# Shaping an antibody interface on the molybdopterin synthase sulfur carrier subunit

A tryptophan, set in a loop between a glycine and an aspartate, is the landmark of this site on the molybdopterin synthase sulfur carrier subunit. The binder is an antibody Fv, with VH and VL each numbered sequentially. Residues without a chain label belong to the target. All structures and binding changes here are computed, not measured in the lab.

Target: MSINVLFFARYSEAVGWDSLEVEGDFATVEDLRKTLAADPGFEVLNETSLMCARNQELCNLDEPLQAGDEVAFFPPVTGG

Starting Fv: VH: DVKLQESGGGLVQPGGSLKLSCAASGFAFSDYDYSWVRQTPEKRLEWVAYIRTRANIMYYPDTVKGRFTISRDNAKNTLYLQMNSLKEDTAMYYCARLVDDPYYGRIKYVWGAGTTVTVSS VL: DIQMTQSPSSLSASLGGKVTITCKASQDVYKRLAWYQHKPGKGPRLLIHYADILEPGIPSRFSGSGSGRDYSFSISNLEPEDIATYYCLQTFMNFTFGGGTKLEIK

Structure prediction before any mutation:
């Protein structure tokens, strides 16, 4: 399946990309996160404070994925 | 000697499709990231696709996202660019080899000589 | 997207002289900036990466400097082989090339 992945705020700066496309078999957002985090340059995705959204709706890492989904990873809002 | 050679360019009608190839020799093809970059008739250079050593992670700018697909065949030492729904895409297309250095970033580009794509009715 | 403003778009200089080309980024690119030379019929050639690190085999008359948003590239002791178009490239977030500078030697 193909998943579109977006990065926001300091996560996009850390990985050097604002978006990517990944092919693979991902049952959940956590499966996707682990696959990306295993590559050099994506270690920021291991932060315990990491937030995610599926198709523009906040979700947990156990959120099921479907082909063509959009997943965003981002840090918690600062300034509060 | 390290060499990249593009092929597959030509004349194509608007809305048409074309697949470019980039043959590599003189190095371990599977060890590197690759990119496609184009030079427009106005002499602007534009990045259009990037693929990591892991052939399943790809990056595209919005201008070509959904229309272009980069892929690699490590067994054939060949990089590809599938271009669909062609429109304002006339350019010289270059393939490039690079390394994503943890300290310096994405550097060490080695480039081919280019192949021309012309989108015209 | 990070915009790169390269100046000038063209220039003409004498043999043995010095030229300077600038690139300004729309935001900090943290020295993830490279300079390329492009001649017709060939692929671009990397000259400098990380703003100021000269590639192996590139003559020392080529130099780069800068940080933050403001970067400069210079060629001293100009030679006929330096006739080319020069581009900066930021690689901090995606890839953005400057508009290019065509160098002529009179």
């Amino acid at each position: 399946m193909s998943i579109n992945v977006l990065f926001f705020a300091r996560y996009s700066e850390a990985v050097g990309w604002d978006s990517l496309e990944v092919e693979g078999d991902f049952a959940t957002v956590e499966d996707l996160r682990k696959t990306l985090a295993a590559d050099p340059g994506f270690e920021v995705l291991n932060e315990t404070s990491l937030m995610c959204a599926r198709n523009q709706e906040l979700c947990n890492l156990d959120e099921p994925l479907q082909a063509g989904d959009e997943v965003a990873f981002f840090p918690p809002v600062t300034g509060g | 000697d390290v060499k990249l050679q593009e092929s597959g360019g030509g004349l194509v009608q608007p809305g048409g499709s074309l697949k470019l190839s980039c043959a590599a020799s003189g190095f371990a093809f599977s060890d590197y990231d690759y990119s496609w970059v184009r030079q427009t008739p106005e002499k602007r250079l534009e990045w259009v696709a990037y693929i990591r050593t892991r052939a399943n992670i790809m990056y595209y700018p919005d201008t070509v996202k959904g229309r272009f697909t980069i892929s690699r065949d490590n067994a054939k030492n060949t990089l590809y660019l599938q271009m669909n729904s062609l429109k304002e895409d006339t350019a010289m297309y270059y393939c490039a080899r690079l390394v994503d250095d943890p300290y310096y970033g994405r550097i060490k580009y080695v480039w081919g000589a280019g192949t021309t794509v012309t989108v015209s009715s | 997207d990070i915009q790169m403003t390269q100046s000038p778009s063209s220039l003409s200089a004498s043999l043995g002289g010095k030229v300077t080309i600038t690139c300004k980024a729309s935001q900090d690119v943290y020295k993830r900036l490279a300079w390329y030379q492009h001649k017709p019929g060939k692929g671009p050639r990397l000259l400098i990466h990380y703003a100021d690190i000269l590639e192996p085999g590139i003559p020392s008359r080529f130099s780069g400097s800068g940080s933050g948003r403001d970067y400069s590239f210079s060629i001293s002791n100009l030679e006929p082989e330096d006739i080319a178009t020069y581009y900066c490239l930021q690689t901090f977030m995606n890839f953005t090339f400057g508009g290019g500078t065509k160098l002529e030697i009179k």

At the start, VH W47, VH Y50, VH Y59, VH R106, VL M93 and VL F95 surround that tryptophan, W17. CDR-H2 runs alongside the strand carrying E21 and reaches D39. Each trial modifies the parent, the best design so far.

## CDR-H2 and the region around D39

Trial 1 examines VH R54K with VL D52S. Predicted binding is diminished. VH R54 forms a salt bridge with D39 and a hydrogen bond to the T35 backbone, whereas lysine holds neither. Neither residue at VL 52 makes steady contact. Arginine's broad guanidinium group probably bridges two partners in a way that charge alone cannot.

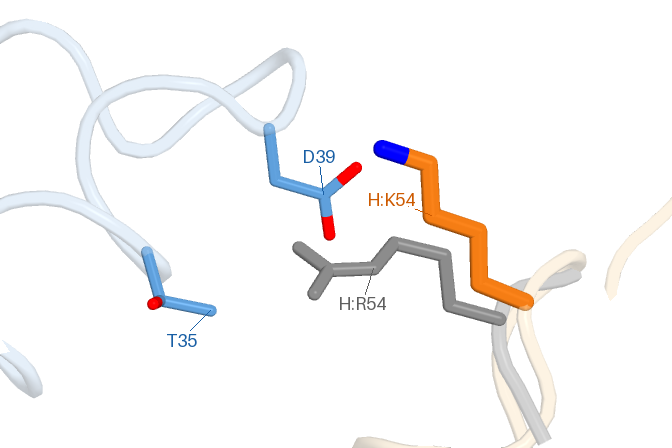
VH R54K near T35 and D39, with the old side chain gray, the new one orange and target residues blue. The close-ups each come from a single predicted structure, whose polar contacts are dashed; a bond that most other predictions lack is treated as absent in the text.

After trial 2, VH Y50T with VL M93R, the binder shows a predicted loss in affinity. Threonine gives up the tyrosine's contact with W17. The arginine leaves S12, W17 and D18 and hydrogen-bonds to the E13 and A14 backbone. The pose shifts, and VH R54 loses its salt bridge. Either substitution could be responsible.

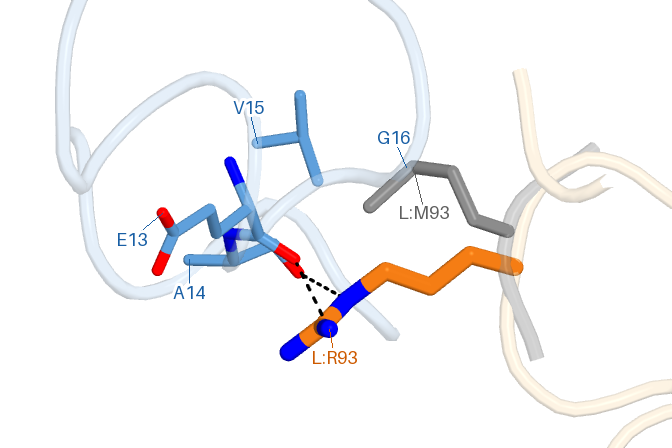
VL M93R with E13, A14, V15 and G16, the old binder overlaid on the new pose.

Trial 3 combines VH R52L and VH R106S, and modelled engagement wanes sharply. Leucine keeps the contact with F42 but loses the D39 salt bridge and the hydrogen bond to the P40 backbone. Serine abandons G16 and W17. Weakening two separate parts of the interface at once may explain the size of the drop.

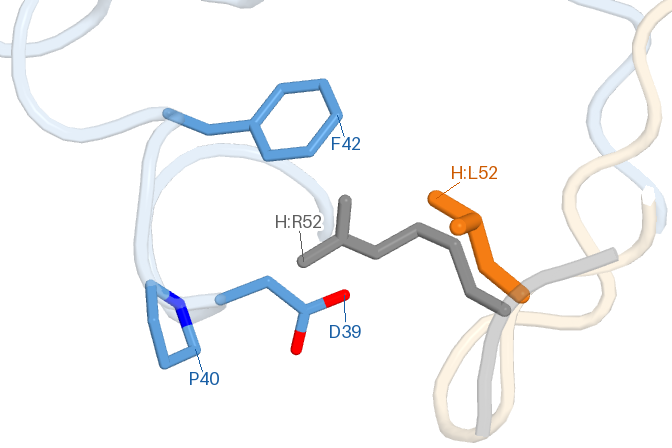
VH R52L beside D39, P40 and F42.

## CDR-H1 and the surroundings of W17

Swap in VH Y34M for trial 4 and the Fv is predicted to be a stronger binder. Neither side chain steadily touches the target. Elsewhere, VH I57 gains F42, while VH N56 loses some contact with E23 and VL M93 leaves E13. These changes do not clearly explain the gain, which may be indirect. This variant becomes the parent.

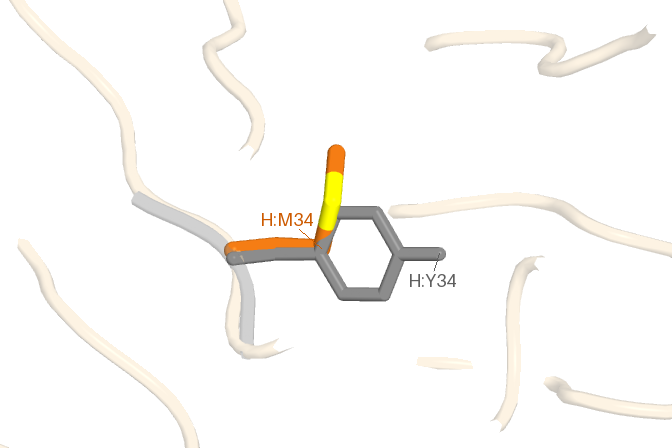
VH Y34M, with no target residue close enough to draw.

Trial 5 examines VH Y50W with VH R106A. Computed binding is diminished. The larger ring keeps W17 and adds L20, but alanine cannot reach W17 or hydrogen-bond to the G16 backbone. Both trials that shorten VH R106 fare worse, suggesting that its reach matters, though neither isolates it.

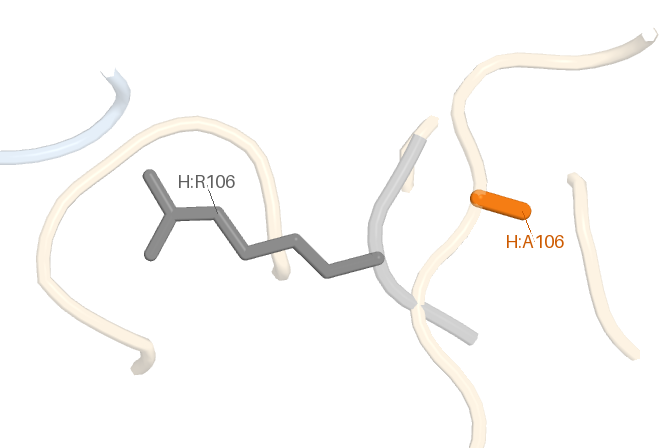
VH R106A, the old binder overlaid on the new pose, with no target residue close enough to draw.

After trial 6, VH R52N with VL M93I, predicted affinity rises. Asparagine only grazes D39, giving up the arginine's salt bridge and its bond to P40. Isoleucine touches E13 and D18 as well as S12 and W17, which the parent's methionine already reaches. A compact, branched side chain may fit this loop better, but the credit belongs to the pair. Both are carried forward.

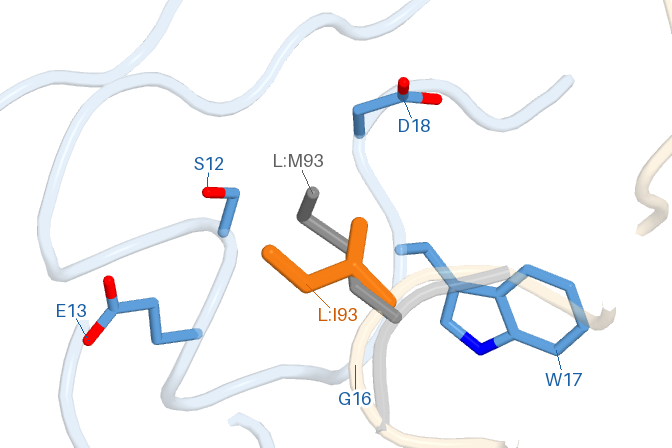
VL M93I among S12, E13, G16, W17 and D18.

In trial 7, with VH N52S and VL I93Y, modelled engagement falls steeply. Serine loses the light touch on D39. Tyrosine trades all of the isoleucine's partners for G16, perhaps because its ring is too bulky for that space.

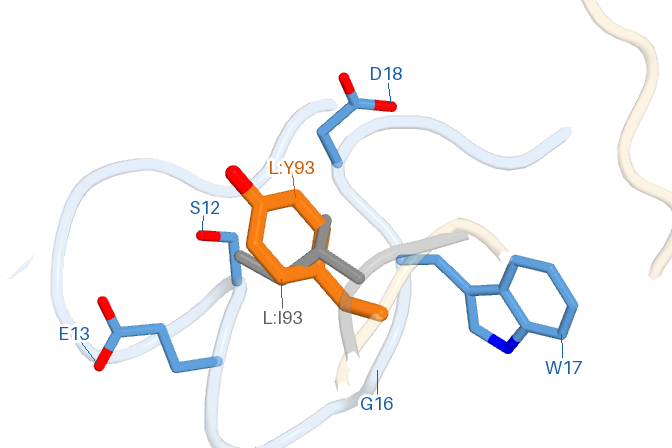
VL I93Y among S12, E13, G16, W17 and D18.

## The VL loops and CDR-H2

Swap in VL K31G for trial 8 and the Fv is expected to bind much like the parent. Neither residue at this CDR-L1 position has a steady target contact, consistent with the lack of effect. The parent is kept.

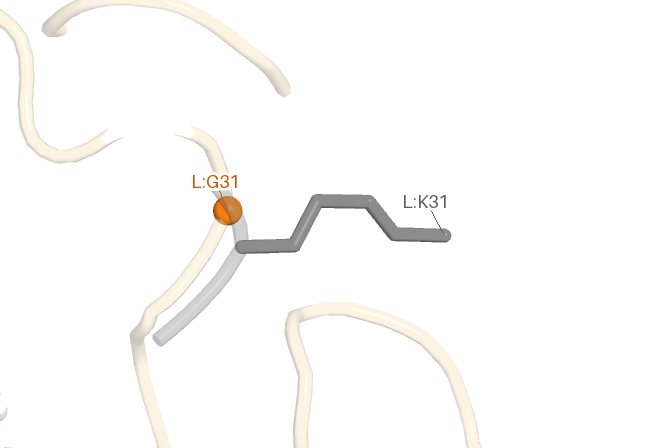
VL K31G, with no target residue close enough to draw.

Trial 9 examines VH A55G with VL N94R. Predicted binding is diminished. VL N94 hydrogen-bonds to both the backbone and side chain of D18. Arginine replaces these bonds with a salt bridge and rests against W17 and D18, keeping the backbone bond to G16. The asparagine's fit may be worth more than an added charge. VH 55 has no steady contact either way, but glycine could loosen CDR-H2, where VH I57 exchanges F42 for D39.

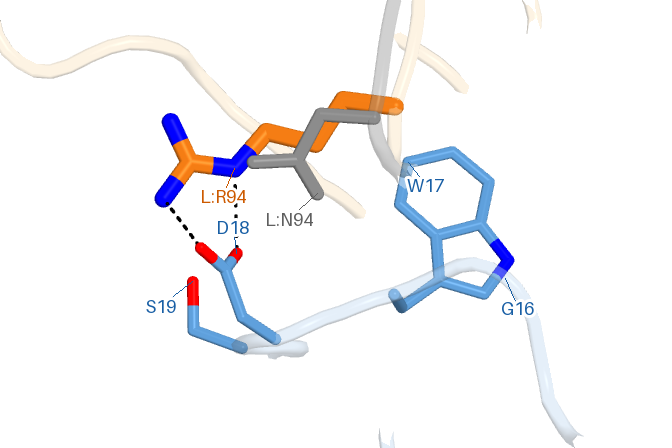
VL N94R beside G16, W17, D18 and S19.

After trial 10, VH Y50F, predicted affinity is on a par with the parent's. Both rings lie against W17, so the hydroxyl appears dispensable. The parent retains its tyrosine.

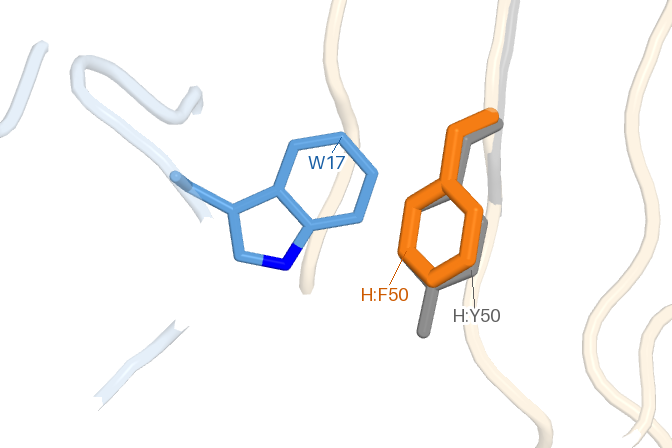
VH Y50F against W17.

With VH A55Y and VL N94G in trial 11, computed engagement wanes greatly. The tyrosine just brushes E23. Glycine preserves the backbone bond to G16 but loses both bonds to D18. This again points to the asparagine side chain, although both trials that replace it also alter VH 55.

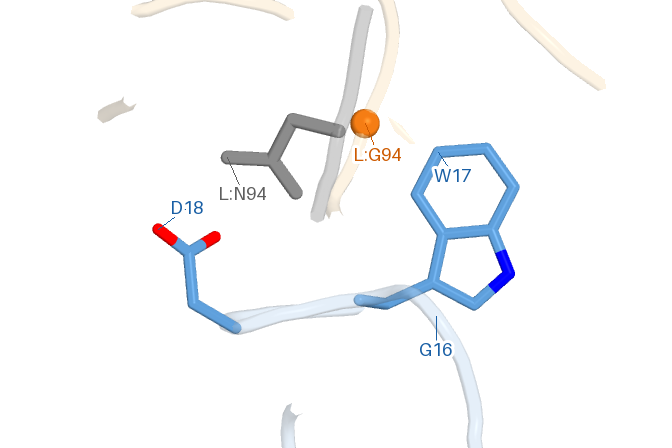
VL N94G beside G16, W17 and D18.

## The L20 and L36 patch and its neighbours

Swap in VH I57S and VL F95Y for trial 12 and the Fv is predicted to be a far weaker binder. In the parent, VH I57 nestles against L20, L36 and F42, while VL F95 only skims W17. The variant cannot be placed reliably, so its contacts are unknown. A small polar serine would plausibly suit that hydrophobic patch poorly.

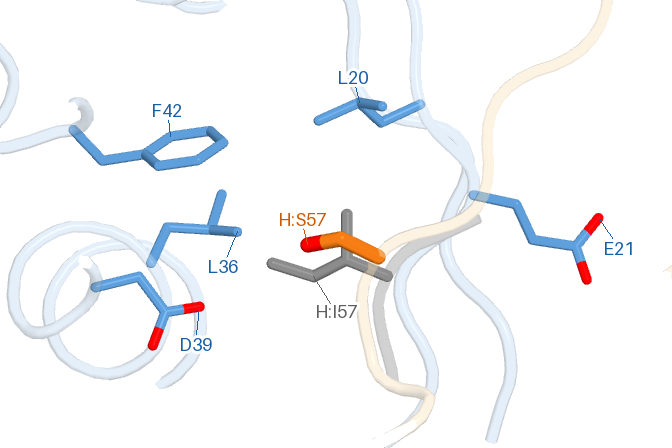
VH I57S with L20, E21, L36, D39 and F42, the variant overlaid on the earlier design's pose.

Trial 13 examines VH I57V alone. Predicted binding is greatly diminished. Valine is only one carbon smaller, yet it keeps no steady target contact and the pose shifts. Hydrophobicity alone seems insufficient, and the patch apparently needs isoleucine's extra reach.

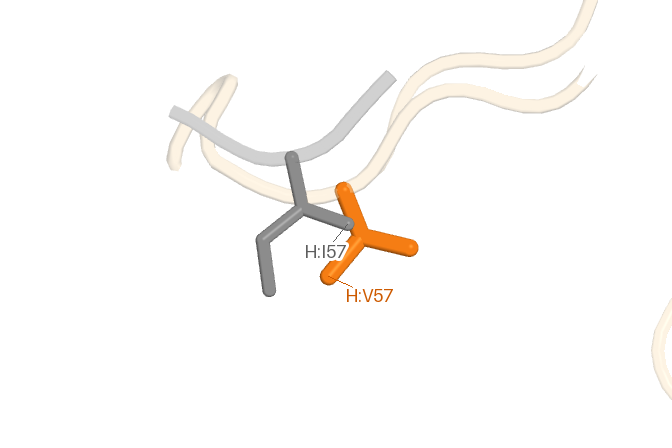
VH I57V, the old binder overlaid on the new pose, with no target residue close enough to draw.

After trial 14, VH M58F with VH D100Y, the binder shows a predicted gain in affinity. Phenylalanine preserves both the backbone hydrogen bond and the packing with E21. In CDR-H3, tyrosine lies against P40 and G41, where aspartate had no steady contact. VH R54 and VH R106 also gain hydrogen bonds to the backbones of T35 and V15, respectively. Proline and glycine offer a good surface for an aromatic ring, which may explain the gain, but neither substitution is tested alone. Both enter the parent.

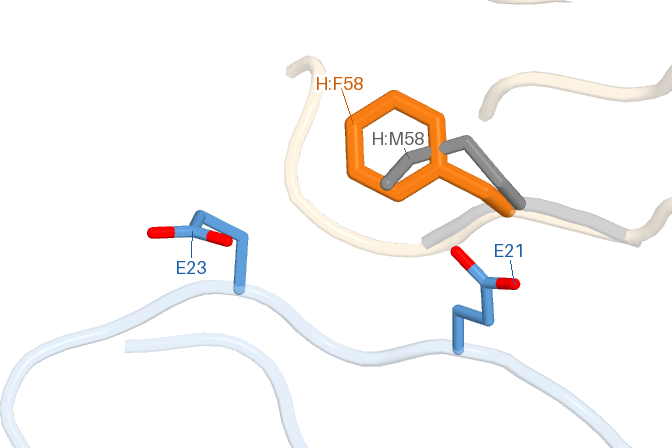
VH M58F beside E21 and E23.

In trial 15, with VH Y50N and VH I57N, modelled engagement drops sharply. The parent's tyrosine touches W17, and its isoleucine meets L20, L36, D39 and F42. The variant has no dependable pose. Two polar amides probably substitute poorly for these largely nonpolar contacts.

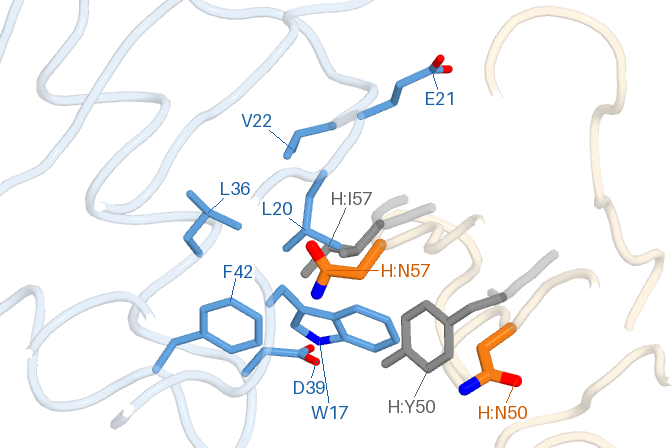
VH I57N and VH Y50N with W17, L20, E21, V22, L36, D39 and F42, the variant overlaid on the earlier design's pose.

## The whole interface

The best design comes from trial 14 and carries VH Y34M, VH R52N, VH M58F, VH D100Y and VL M93I. It is predicted to bind far better than the starting Fv, with a confidently modelled interface in which VH N52 hydrogen-bonds to D39.

Final Fv: VH: DVKLQESGGGLVQPGGSLKLSCAASGFAFSDYDMSWVRQTPEKRLEWVAYINTRANIFYYPDTVKGRFTISRDNAKNTLYLQMNSLKEDTAMYYCARLVYDPYYGRIKYVWGAGTTVTVSS VL: DIQMTQSPSSLSASLGGKVTITCKASQDVYKRLAWYQHKPGKGPRLLIHYADILEPGIPSRFSGSGSGRDYSFSISNLEPEDIATYYCLQTFINFTFGGGTKLEIK

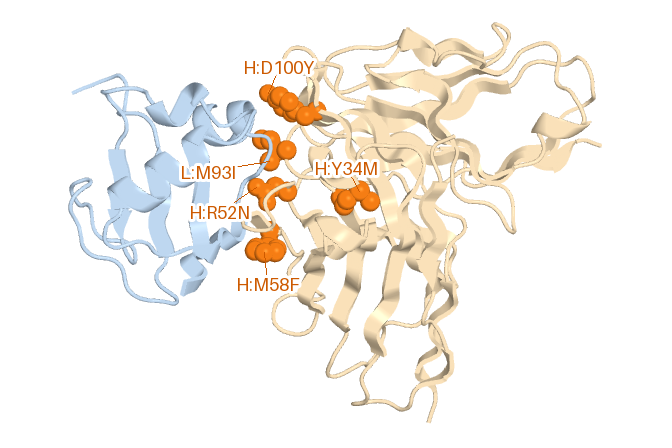
The final complex, with the target pale blue, the binder pale orange and side chains that differ from the start as orange spheres.

The predictions favor isoleucine at VH 57 to fill the patch formed by L20, L36 and F42. Around W17, they favor tyrosine or phenylalanine at VH 50, a long arginine at VH 106 and a compact hydrophobe at VL 93. On the polar side, they favor asparagine at VL 94 for D18, and arginine at VH 54 with asparagine at VH 52 for D39. The best design also has aromatic rings at VH 58 and VH 100, against E21 and the P40–G41 loop, and methionine away from the contact surface at VH 34.

Most of these preferences rest on paired substitutions. The firmest warning is against shrinking VH I57. The predictions also discourage small polar residues at VH 50, bulky ones at VL 93, shortening VH R106, and assuming that any positive charge will suit this acidic surface.